# Mutating a minibinder at its interface with a DUF7683 domain

The target is a DUF7683 domain-containing protein from Gammaproteobacteria: MIQRYIRWYEKEGDAFIGEEPFYLSTIELQFIFSREANYPLLDCYQIDNDQKDNFVRILLHRFDLDKFDYFLESHEAKGYLHELWSENEVEQLFCLAGRGGEEARSQMEPDAELIWSISATSHYEAMEKYYQHMGWGYYASEFLVDRFPYDNK

The starting binder is a 68-residue miniprotein: MKLGELLERQTRLIGKKKGFSEEETQELLQLVLEDFKKQKFPDATVYTLPFESDDEFIFVNVMVKNEN

Backbone model:
């Protein structure tokens, strides 16, 4: 799967300055960069005044275009496994696999079953996949924090 | 840890990383707290809850089927 980054560089000498990993869907990125459907945005793309406001609005990223050049860059990533557990055909729990979600899962009944799993680079991406799997349409969230990688490094 | 405390802690961490003033951080926190804590579908309700376990911040999502 794909991890997206905002990366910025000095204008003079092109030195790397910093990066911020994030999640936006390919559809969201196609809208920001005015690209057609099926354009995967896997190369390096400059973020200038035409695109900047969308990144500010959605991710609250702060730009200093007088000092730096900013780019959308993308790399393959393994992501984080998330598990969907079902209890009594009435309740489900969806969260990180392994140690991250173990305490939450320990509160389920002993007969709960793992029924699905998916890898994602953020909670937001995981929820989009979960909602698609369930047929619920959009995951609607204003949780800014769920668009960033988990803070567990 | 209470839901509100977890949301506040993560919001302040993000505000600090982005160089926000206290006022900007409070505006962000208010938006996050007014954000959708649950989403209803015809057949189910999904709750999205921040959760801290063992040095990790995660989200736990609970779906409950609606009664017909």
């Amino acid at each position: 799967m794909i991890q997206r980054y905002i990366r910025w560089y000095e204008k003079e000498g092109d030195a790397f300055i910093g990066e911020e990993p994030f999640y936006l869907s390919t559809i969201e990125l196609q809208f920001i960069f005015s690209r057609e459907a099926n354009y995967p945005l896997l190369d390096c793309y400059q973020i200038d005044n035409d695109q900047k406001d969308n990144f500010v609005r959605i991710l609250l990223h702060r730009f200093d275009l007088d000092k730096f050049d900013y780019f959308l860059e993308s790399h393959e990533a393994k992501g984080y496994l998330h598990e969907l557990w079902s209890e009594n055909e009435v309740e489900q729990l969806f969260c990180l696999a392994g140690r991250g979600g173990e305490e939450a899962r320990s509160q389920m009944e002993p007969d709960a079953e793992l029924i699905w799993s998916i890898s994602a680079t953020s909670h937001y991406e995981a929820m989009e996949k979960y909602y698609q799997h369930m047929g619920w349409g959009y995951y609607a969230s204003e949780f800014l924090v769920d668009r960033f990688p988990y803070d567990n490094k | 840890m209470k839901l509100g405390e977890l949301l506040e802690r993560q919001t302040r961490l993000i505000g600090k990383k982005k160089g926000f003033s206290e006022e900007e951080t409070q505006e962000l926190l208010q938006l996050v707290l007014e954000d959708f804590k649950k989403q209803k579908f015809p057949d189910a309700t999904v709750y999205t809850l921040p959760f801290e376990s063992d040095d990790e911040f995660i989200f736990v999502n609970v779906m409950v089927k609606n009664e017909n």

The site includes a target strand around Val90 to Leu96, helices bearing Glu103 and His123, and a stretch rich in aromatics from Trp136 to Phe143. Residues numbered above 68 are always the target's, and every mutation is in the binder. Each candidate is made from, and compared with, the incumbent, the best design so far. All structures, and all gains, losses and ties, are computed rather than measured.

## The first helix and the strand pairing

Q: What does Q10I+K18H+F20D+F41Y do? Binder Gln10 grazes Val145, Lys18 forms a salt bridge with target Glu20, Phe20 rests on target Leu60 and Arg62, and Phe41 on Tyr131 and Trp136.

A: It is predicted to bind far more weakly, with no reliable pose. Losing a charge pair while putting a carboxylate against a leucine may contribute.

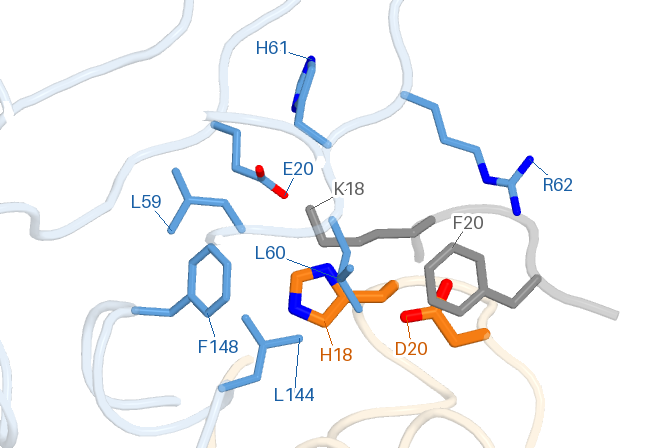
K18H and F20D overlaid on the incumbent's pose near target Glu20, Leu60 and Arg62, with old side chains gray, new ones orange and target residues blue. These views use one predicted model apiece and draw its polar contacts as dashes; the text goes by what most predictions agree on, which may be fewer bonds.

Q: And E5K+V60I+M63R? Binder Glu5 has no steady partner, Val60 touches Leu93 and Ala104, and Met63 pairs backbones with Gln92 while leaning on Trp136.

A: This is predicted to boost binding greatly and becomes the incumbent. Ile60 meets Cys95 and Ala104, Arg63 adds a hydrogen bond to Val90's backbone, and the backbone at binder Lys5 and Leu6 engages Glu91. Added positive charge may suit this acidic region, though no mutation is isolated.

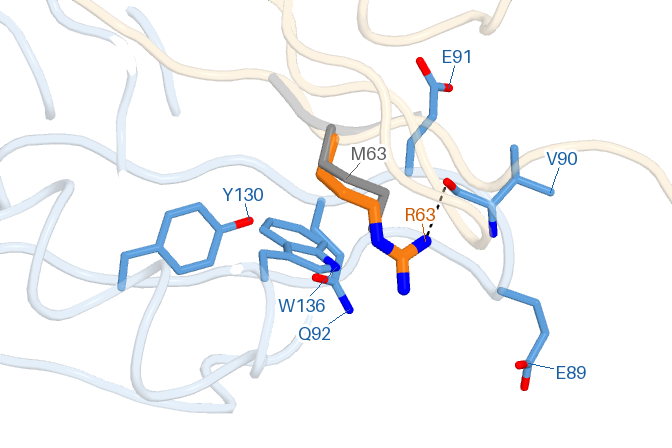
M63R beside target Val90, Gln92 and Trp136.

## The aromatic surface

Q: How does Q39S+S53D+E56D+F59Y fare? Binder Gln39 hydrogen-bonds to Tyr131 and the backbone of Tyr138 and Ala140. Ser53 skims Gly100 and Glu103, Glu56 pairs with Arg99, and Phe59 contacts His123, Phe143 and Asp146.

A: It is expected to hurt badly, and no dependable complex emerges. Serine is probably too short to reproduce glutamine's bonds.

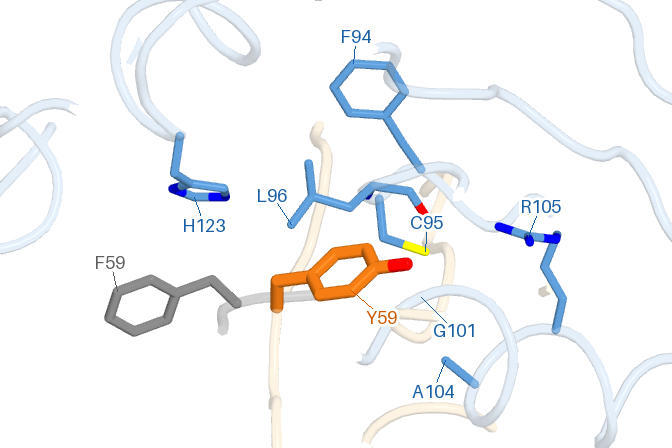
F59Y overlaid on the incumbent's pose near target Phe94, Leu96 and His123.

Q: What about K37L+D43A+F59L? Binder Lys37 lies against Tyr139 and Phe143 and bonds to Ala140's backbone, Asp43 hydrogen-bonds to Trp136, and Phe59 sits by His123 and Phe143.

A: Predicted binding is much weaker, and the binder's placement is uncertain. Removing polar groups and a ring together may leave too little grip.

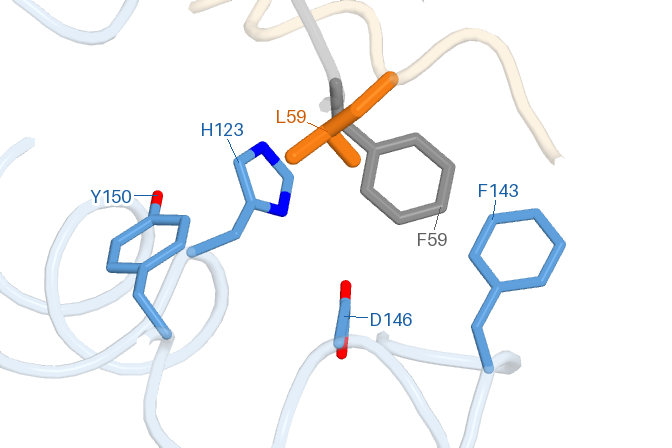
F59L overlaid on the incumbent's pose near target His123, Phe143 and Asp146.

Q: What follows from Q10I+K37Q+F41M+R63M? Binder Gln10 touches Ala104 and Gln107, and Lys37 holds the Ala140 loop. Phe41 lies on Tyr131 and Trp136, and Arg63 on Val90, Gln92 and Trp136.

A: The candidate is predicted to bind more tightly and takes over as incumbent. Ile10 reaches Leu93, Gln37 keeps the Ala140 bond, and both methionines preserve the packing, although the Val90 bond goes. Binder Asp54 replaces Glu56 as Arg99's partner. Better nonpolar fit is a plausible cause, but the credit is shared.

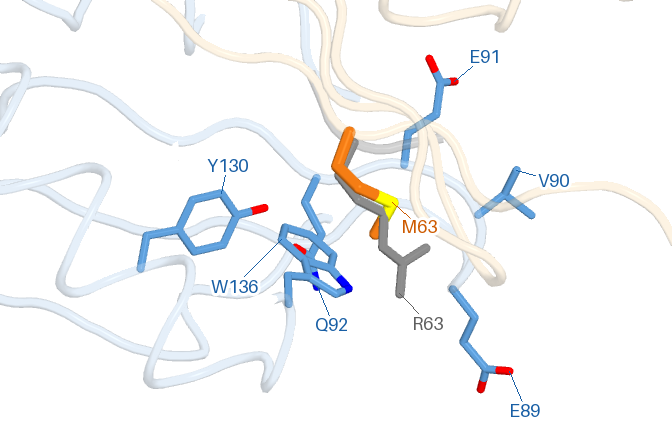
R63M beside target Val90, Gln92 and Trp136.

## Around target Glu91, Glu103 and Gln107

Q: What happens with L6G+L7Y+R9F+I58L? Binder Leu6 and Leu7 bond to Glu91 through their backbone, and Leu6 also touches Gln107 and Met108. Arg9 pairs with Glu87 and Glu109, while Ile58 rests on Leu96 and Gly100.

A: The set is predicted to diminish binding sharply, leaving no credible pose. Glycine removes a packing side chain and may loosen the helix.

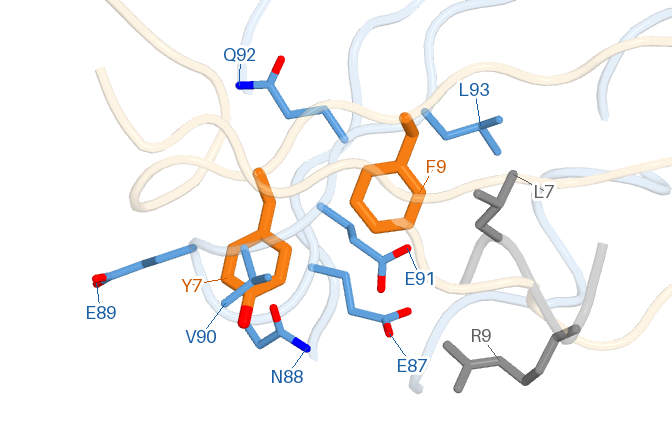
R9F and L7Y overlaid on the incumbent's pose near target Glu87, Glu91 and Leu93.

Q: Does K17A+Q37T+S53Q matter? Binder Lys17 forms a salt bridge with Glu103, Gln37 contacts Ala140 and Phe143, and Ser53 brushes Arg99 and Gly100.

A: Predicted binding is about the same, so the incumbent stays. Ala17 loses Glu103, Gln53 settles against it, and Thr37 keeps only Phe143. The lost polar bonds seem dispensable or compensated.

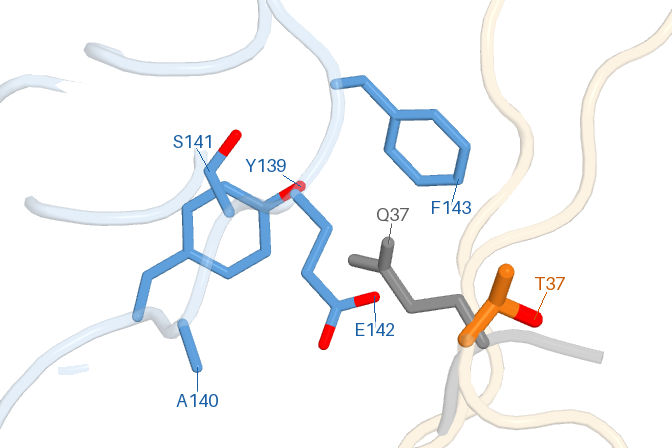
Q37T beside target Ala140 and Phe143.

Q: Where does F51R+S53Y+M63L lead? Binder Phe51 covers Glu103 and Ala104, Ser53 is marginal, and Met63 lies on Gln92 and Trp136.

A: It is predicted to bind much more weakly. Neither Arg51 nor Tyr53 finds a lasting partner, whereas Leu63 keeps methionine's contacts. That points tentatively to the changes at 51 and 53, perhaps the lost cover over Ala104.

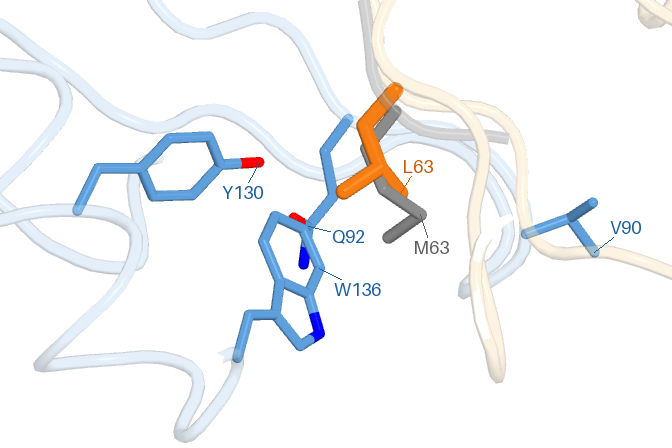
M63L beside target Gln92 and Trp136.

## The central strand and its flanks

Q: What of R9K+D43Q+F59V+V64L? Binder Arg9 bridges Glu87 and Glu109, Asp43 bonds to Trp136, Phe59 spans His123, Phe143, Val145 and Asp146, and Val64 touches Glu91.

A: These mutations are expected to hurt considerably. Lys9 loses Glu87, Gln43 releases Trp136 and Val59 retains only His123, while Leu64 still meets Glu91. Valine may be a poor substitute for a flat ring among aromatics.

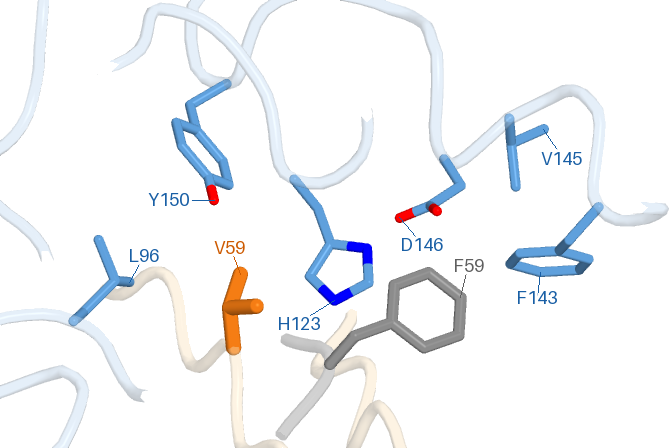
F59V near target His123, Phe143, Val145 and Asp146.

Q: How about Q37G+F51Y+N61M? Binder Gln37 holds Ala140 and Phe143, and Phe51 covers Glu103 and Ala104. Asn61 pairs with Phe94, touches Met127 and hydrogen-bonds to His123.

A: No real change in binding is predicted, and the incumbent remains. Gly37 hardly reaches the target and Tyr51 stays on Ala104. Met61 keeps the backbone pairing and trades His123 for Tyr130, so packing may offset the lost side-chain bonds.

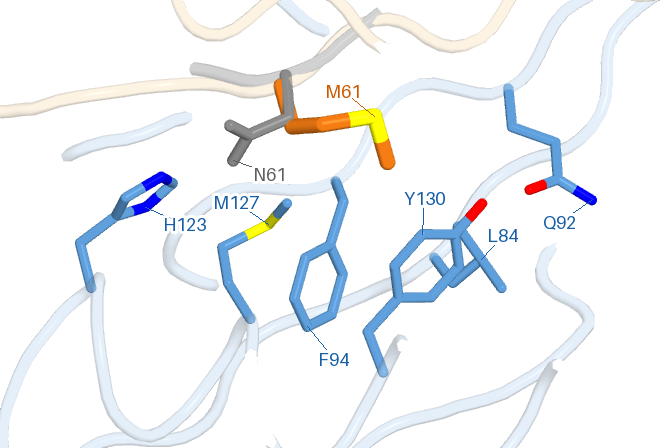
N61M among target Phe94, His123, Met127 and Tyr130.

Q: What comes of L6E+L13Y+V46K? Binder Leu6 nestles against Glu91, Gln107 and Met108, Leu13 against Glu103 and Gln107, and Val46 against Trp136.

A: They are predicted to diminish binding severely, and the model cannot settle on a pose. Glu6 would face another carboxylate at Glu91, a likely source of repulsion.

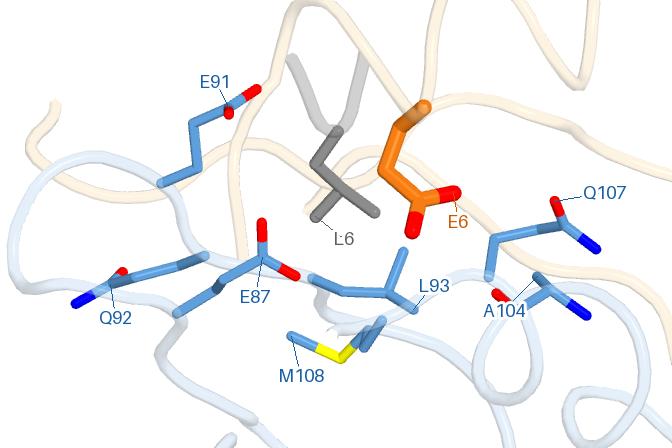
L6E overlaid on the incumbent's pose near target Glu91, Gln107 and Met108.

Q: And Q37L+Q39M+D54Q+V62R? Binder Gln37 and Gln39 hydrogen-bond to the Ala140 loop, Asp54 pairs with Arg99, and Val62 just brushes Glu91 to Leu93.

A: Much weaker binding is predicted. The binder shifts, and none of the new side chains holds a steady contact. Leucine and methionine side chains cannot bond to the loop's backbone, which may help dislodge it.

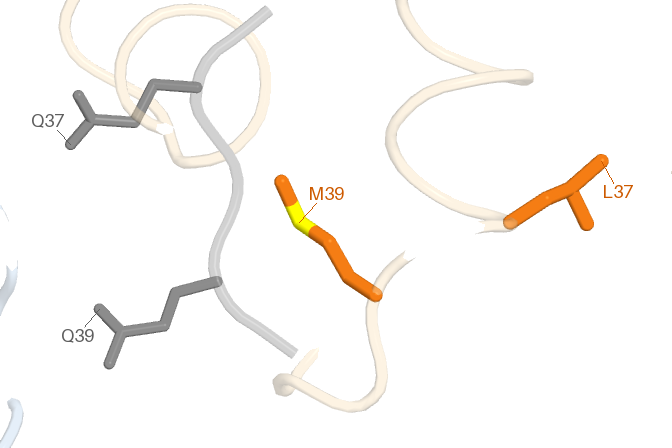
Q39M and Q37L, with the old binder overlaid on the new pose and no target residue close enough to draw.

Q: What does L6N+K17H+Q39I+N61F bring? Binder Leu6 touches Glu91 and Met108, Lys17 pairs with Glu103, Gln39 bonds to Tyr131 and the loop, and Asn61 meets Phe94, His123 and Met127.

A: It is expected to hurt greatly, with no trustworthy arrangement. Lost packing at 6, lost hydrogen bonds at 39 and crowding at 61 are all possible causes.

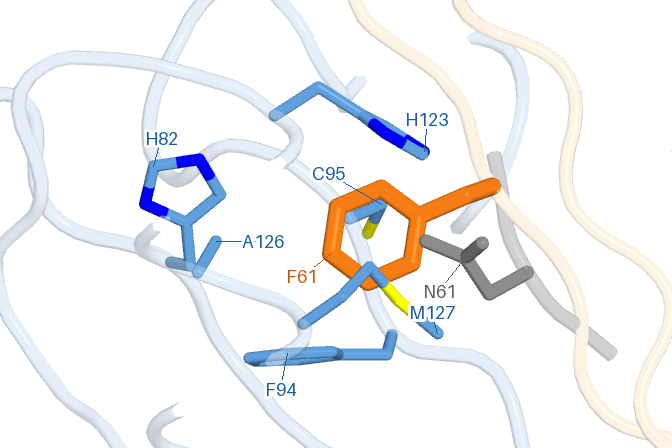
N61F near target Phe94, His123 and Met127.

## The patch between target His123 and Phe143

Q: How does K5P+L13P+E56A+F59L compare? Binder Lys5 bonds through its backbone to Glu91, Leu13 rests on Glu103 and Gln107, Glu56 is free, and Phe59 reaches from His123 to Asp146.

A: It is predicted to bind more weakly. Both prolines only graze the target, Ala56 stays free, and Leu59 keeps just His123. Proline lacks a backbone NH and may disturb the helix; the missing ring may also count.

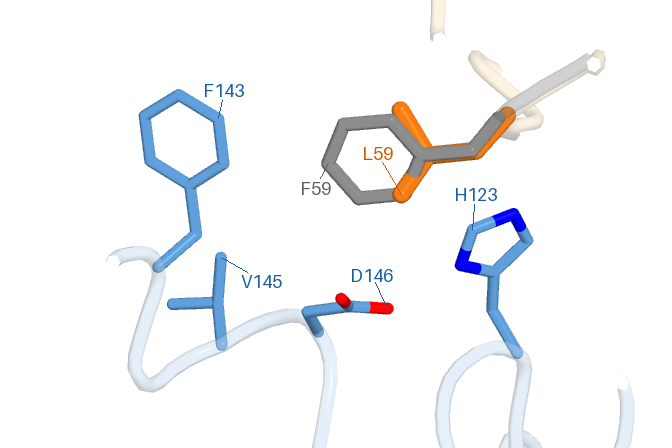
F59L near target His123, Phe143, Val145 and Asp146.

Q: What about Q37K+M41K+S53D+F59Y? Binder Gln37 contacts Ala140 and Phe143, Met41 lies on Tyr131 and Trp136, Ser53 skims Arg99, and Phe59 sits between His123 and Phe143.

A: The predicted effect is neutral, leaving the incumbent in place. Neither lysine engages, but Asp53 gains a salt bridge with Arg99, possibly compensating. Tyr59 keeps only His123, just as leucine and valine do, so contacts alone do not explain why those candidates fare worse.

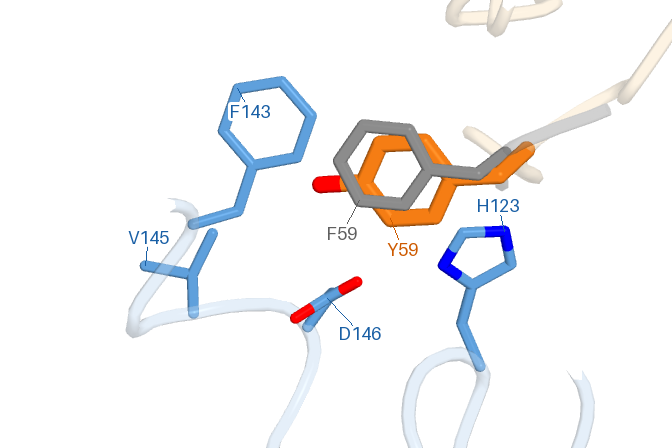
F59Y near target His123, Phe143, Val145 and Asp146.

## The strand edge and target Trp136

Q: Does M41K+Y47L+I58Q+N61A change anything? Binder Met41 touches Tyr131 and Trp136, Tyr47 has no regular partner, Ile58 lies on Leu96 and Gly100, and Asn61 bonds to Phe94 and His123.

A: Binding is expected to stay about level, and nothing is carried forward. Lys41 and Leu47 make no steady contact, while Gln58 keeps Leu96 and bonds to Gly100's backbone. Ala61 preserves the Phe94 pairing, suggesting that the main chain matters most there.

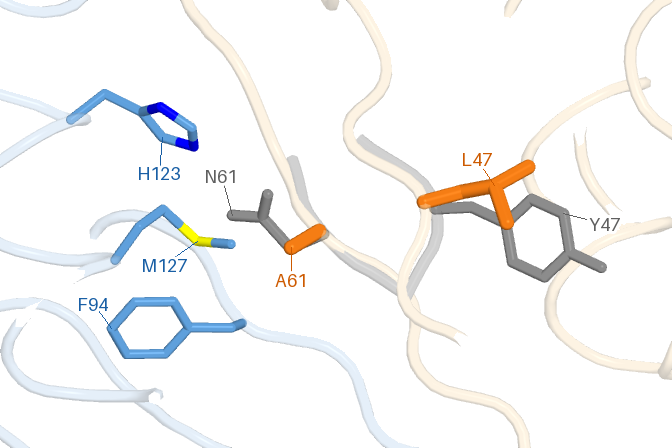
N61A and Y47L, shown with target Phe94, His123 and Met127.

Q: What results from R9N+K17Y+M63N? Binder Arg9 pairs with Glu87 and Glu109, Lys17 with Glu103, and Met63 lies on Gln92 and Trp136.

A: The prediction is roughly a tie, so the incumbent holds. Asn9 gives up its salt bridges but keeps a bond to Gln107's backbone. Tyr17 hydrogen-bonds to Glu103, and Asn63 to Gln92 and Tyr130. Neutral bonds may stand in for the charged ones.

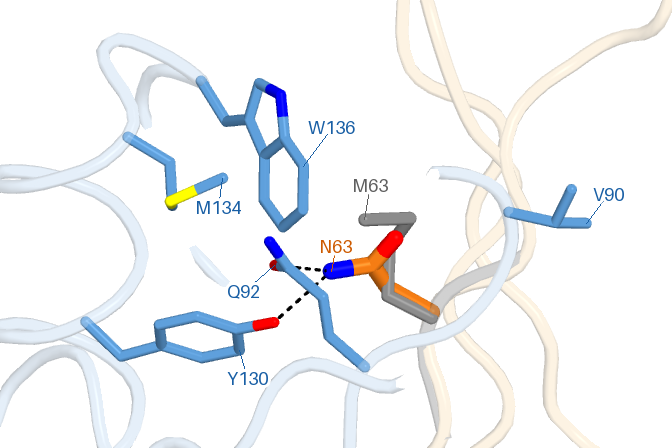
M63N beside target Gln92, Tyr130 and Trp136.

Q: How does L33K+Q37K+M41L+N61A do? Binder Leu33 has no steady contact, Gln37 holds Ala140 and Phe143, Met41 rests on Tyr131 and Trp136, and Asn61 bonds to Phe94 and His123.

A: Predicted binding barely moves, and the incumbent is retained. Lys33 stays unengaged, Lys37 pairs with Glu142, Leu41 keeps both aromatic partners, and Ala61 maintains the strand pairing. These look like even trades.

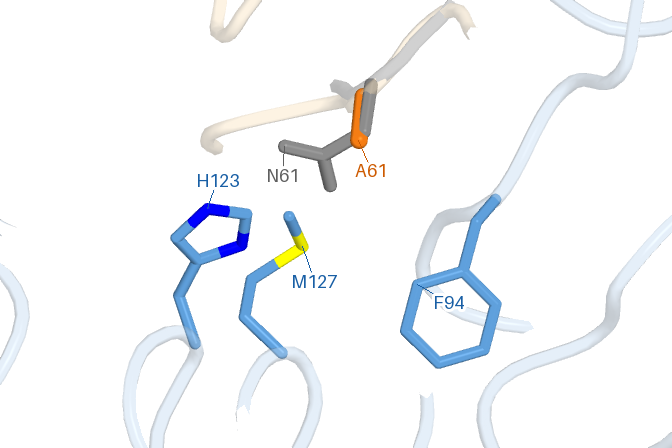
N61A near target Phe94, His123 and Met127.

## What the target wants

The best design carries E5K+Q10I+K37Q+F41M+V60I, with position 63 back at methionine, and is predicted to bind far more tightly than the start: MKLGKLLERITRLIGKKKGFSEEETQELLQLVLEDFQKQKMPDATVYTLPFESDDEFIFINVMVKNEN

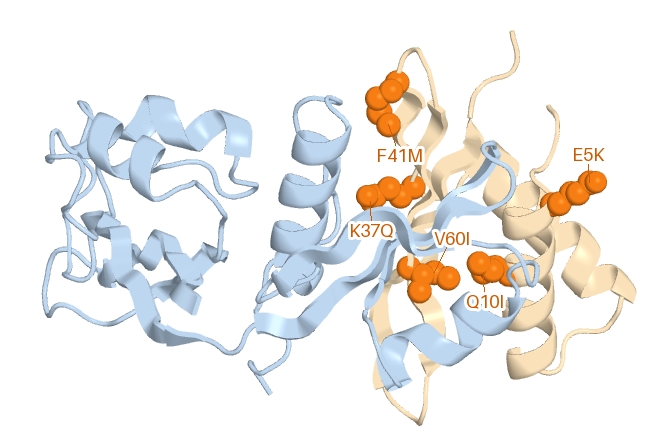
The final complex, with the target pale blue, the binder pale orange and side chains that differ from the start as orange spheres.

The predictions favor a binder strand whose backbone at 61, 63 and 65 pairs with target Phe94, Gln92 and Val90. Side chains there have some latitude: alanine or methionine at 61 and asparagine at 63 appear tolerable. The first helix is best modelled with its opening backbone on Glu91 and aliphatic Leu6, Ile10 and Leu13 along Gln107.

They also favor aromatic rings at binder 51, over Ala104, and at 59, beside His123, along with Gln39 bonding to the Ala140 loop and Asp43 to Trp136. Positions 17 and 41 seem adaptable, as does 37, although both candidates with leucine there fall behind.

The changes to avoid, on these predictions, are glycine or polar residues at 6, proline in the first helix, aliphatic residues at 59, arginine at 51 and replacement of Gln39. Each is tested only alongside other mutations, so these preferences remain inferences.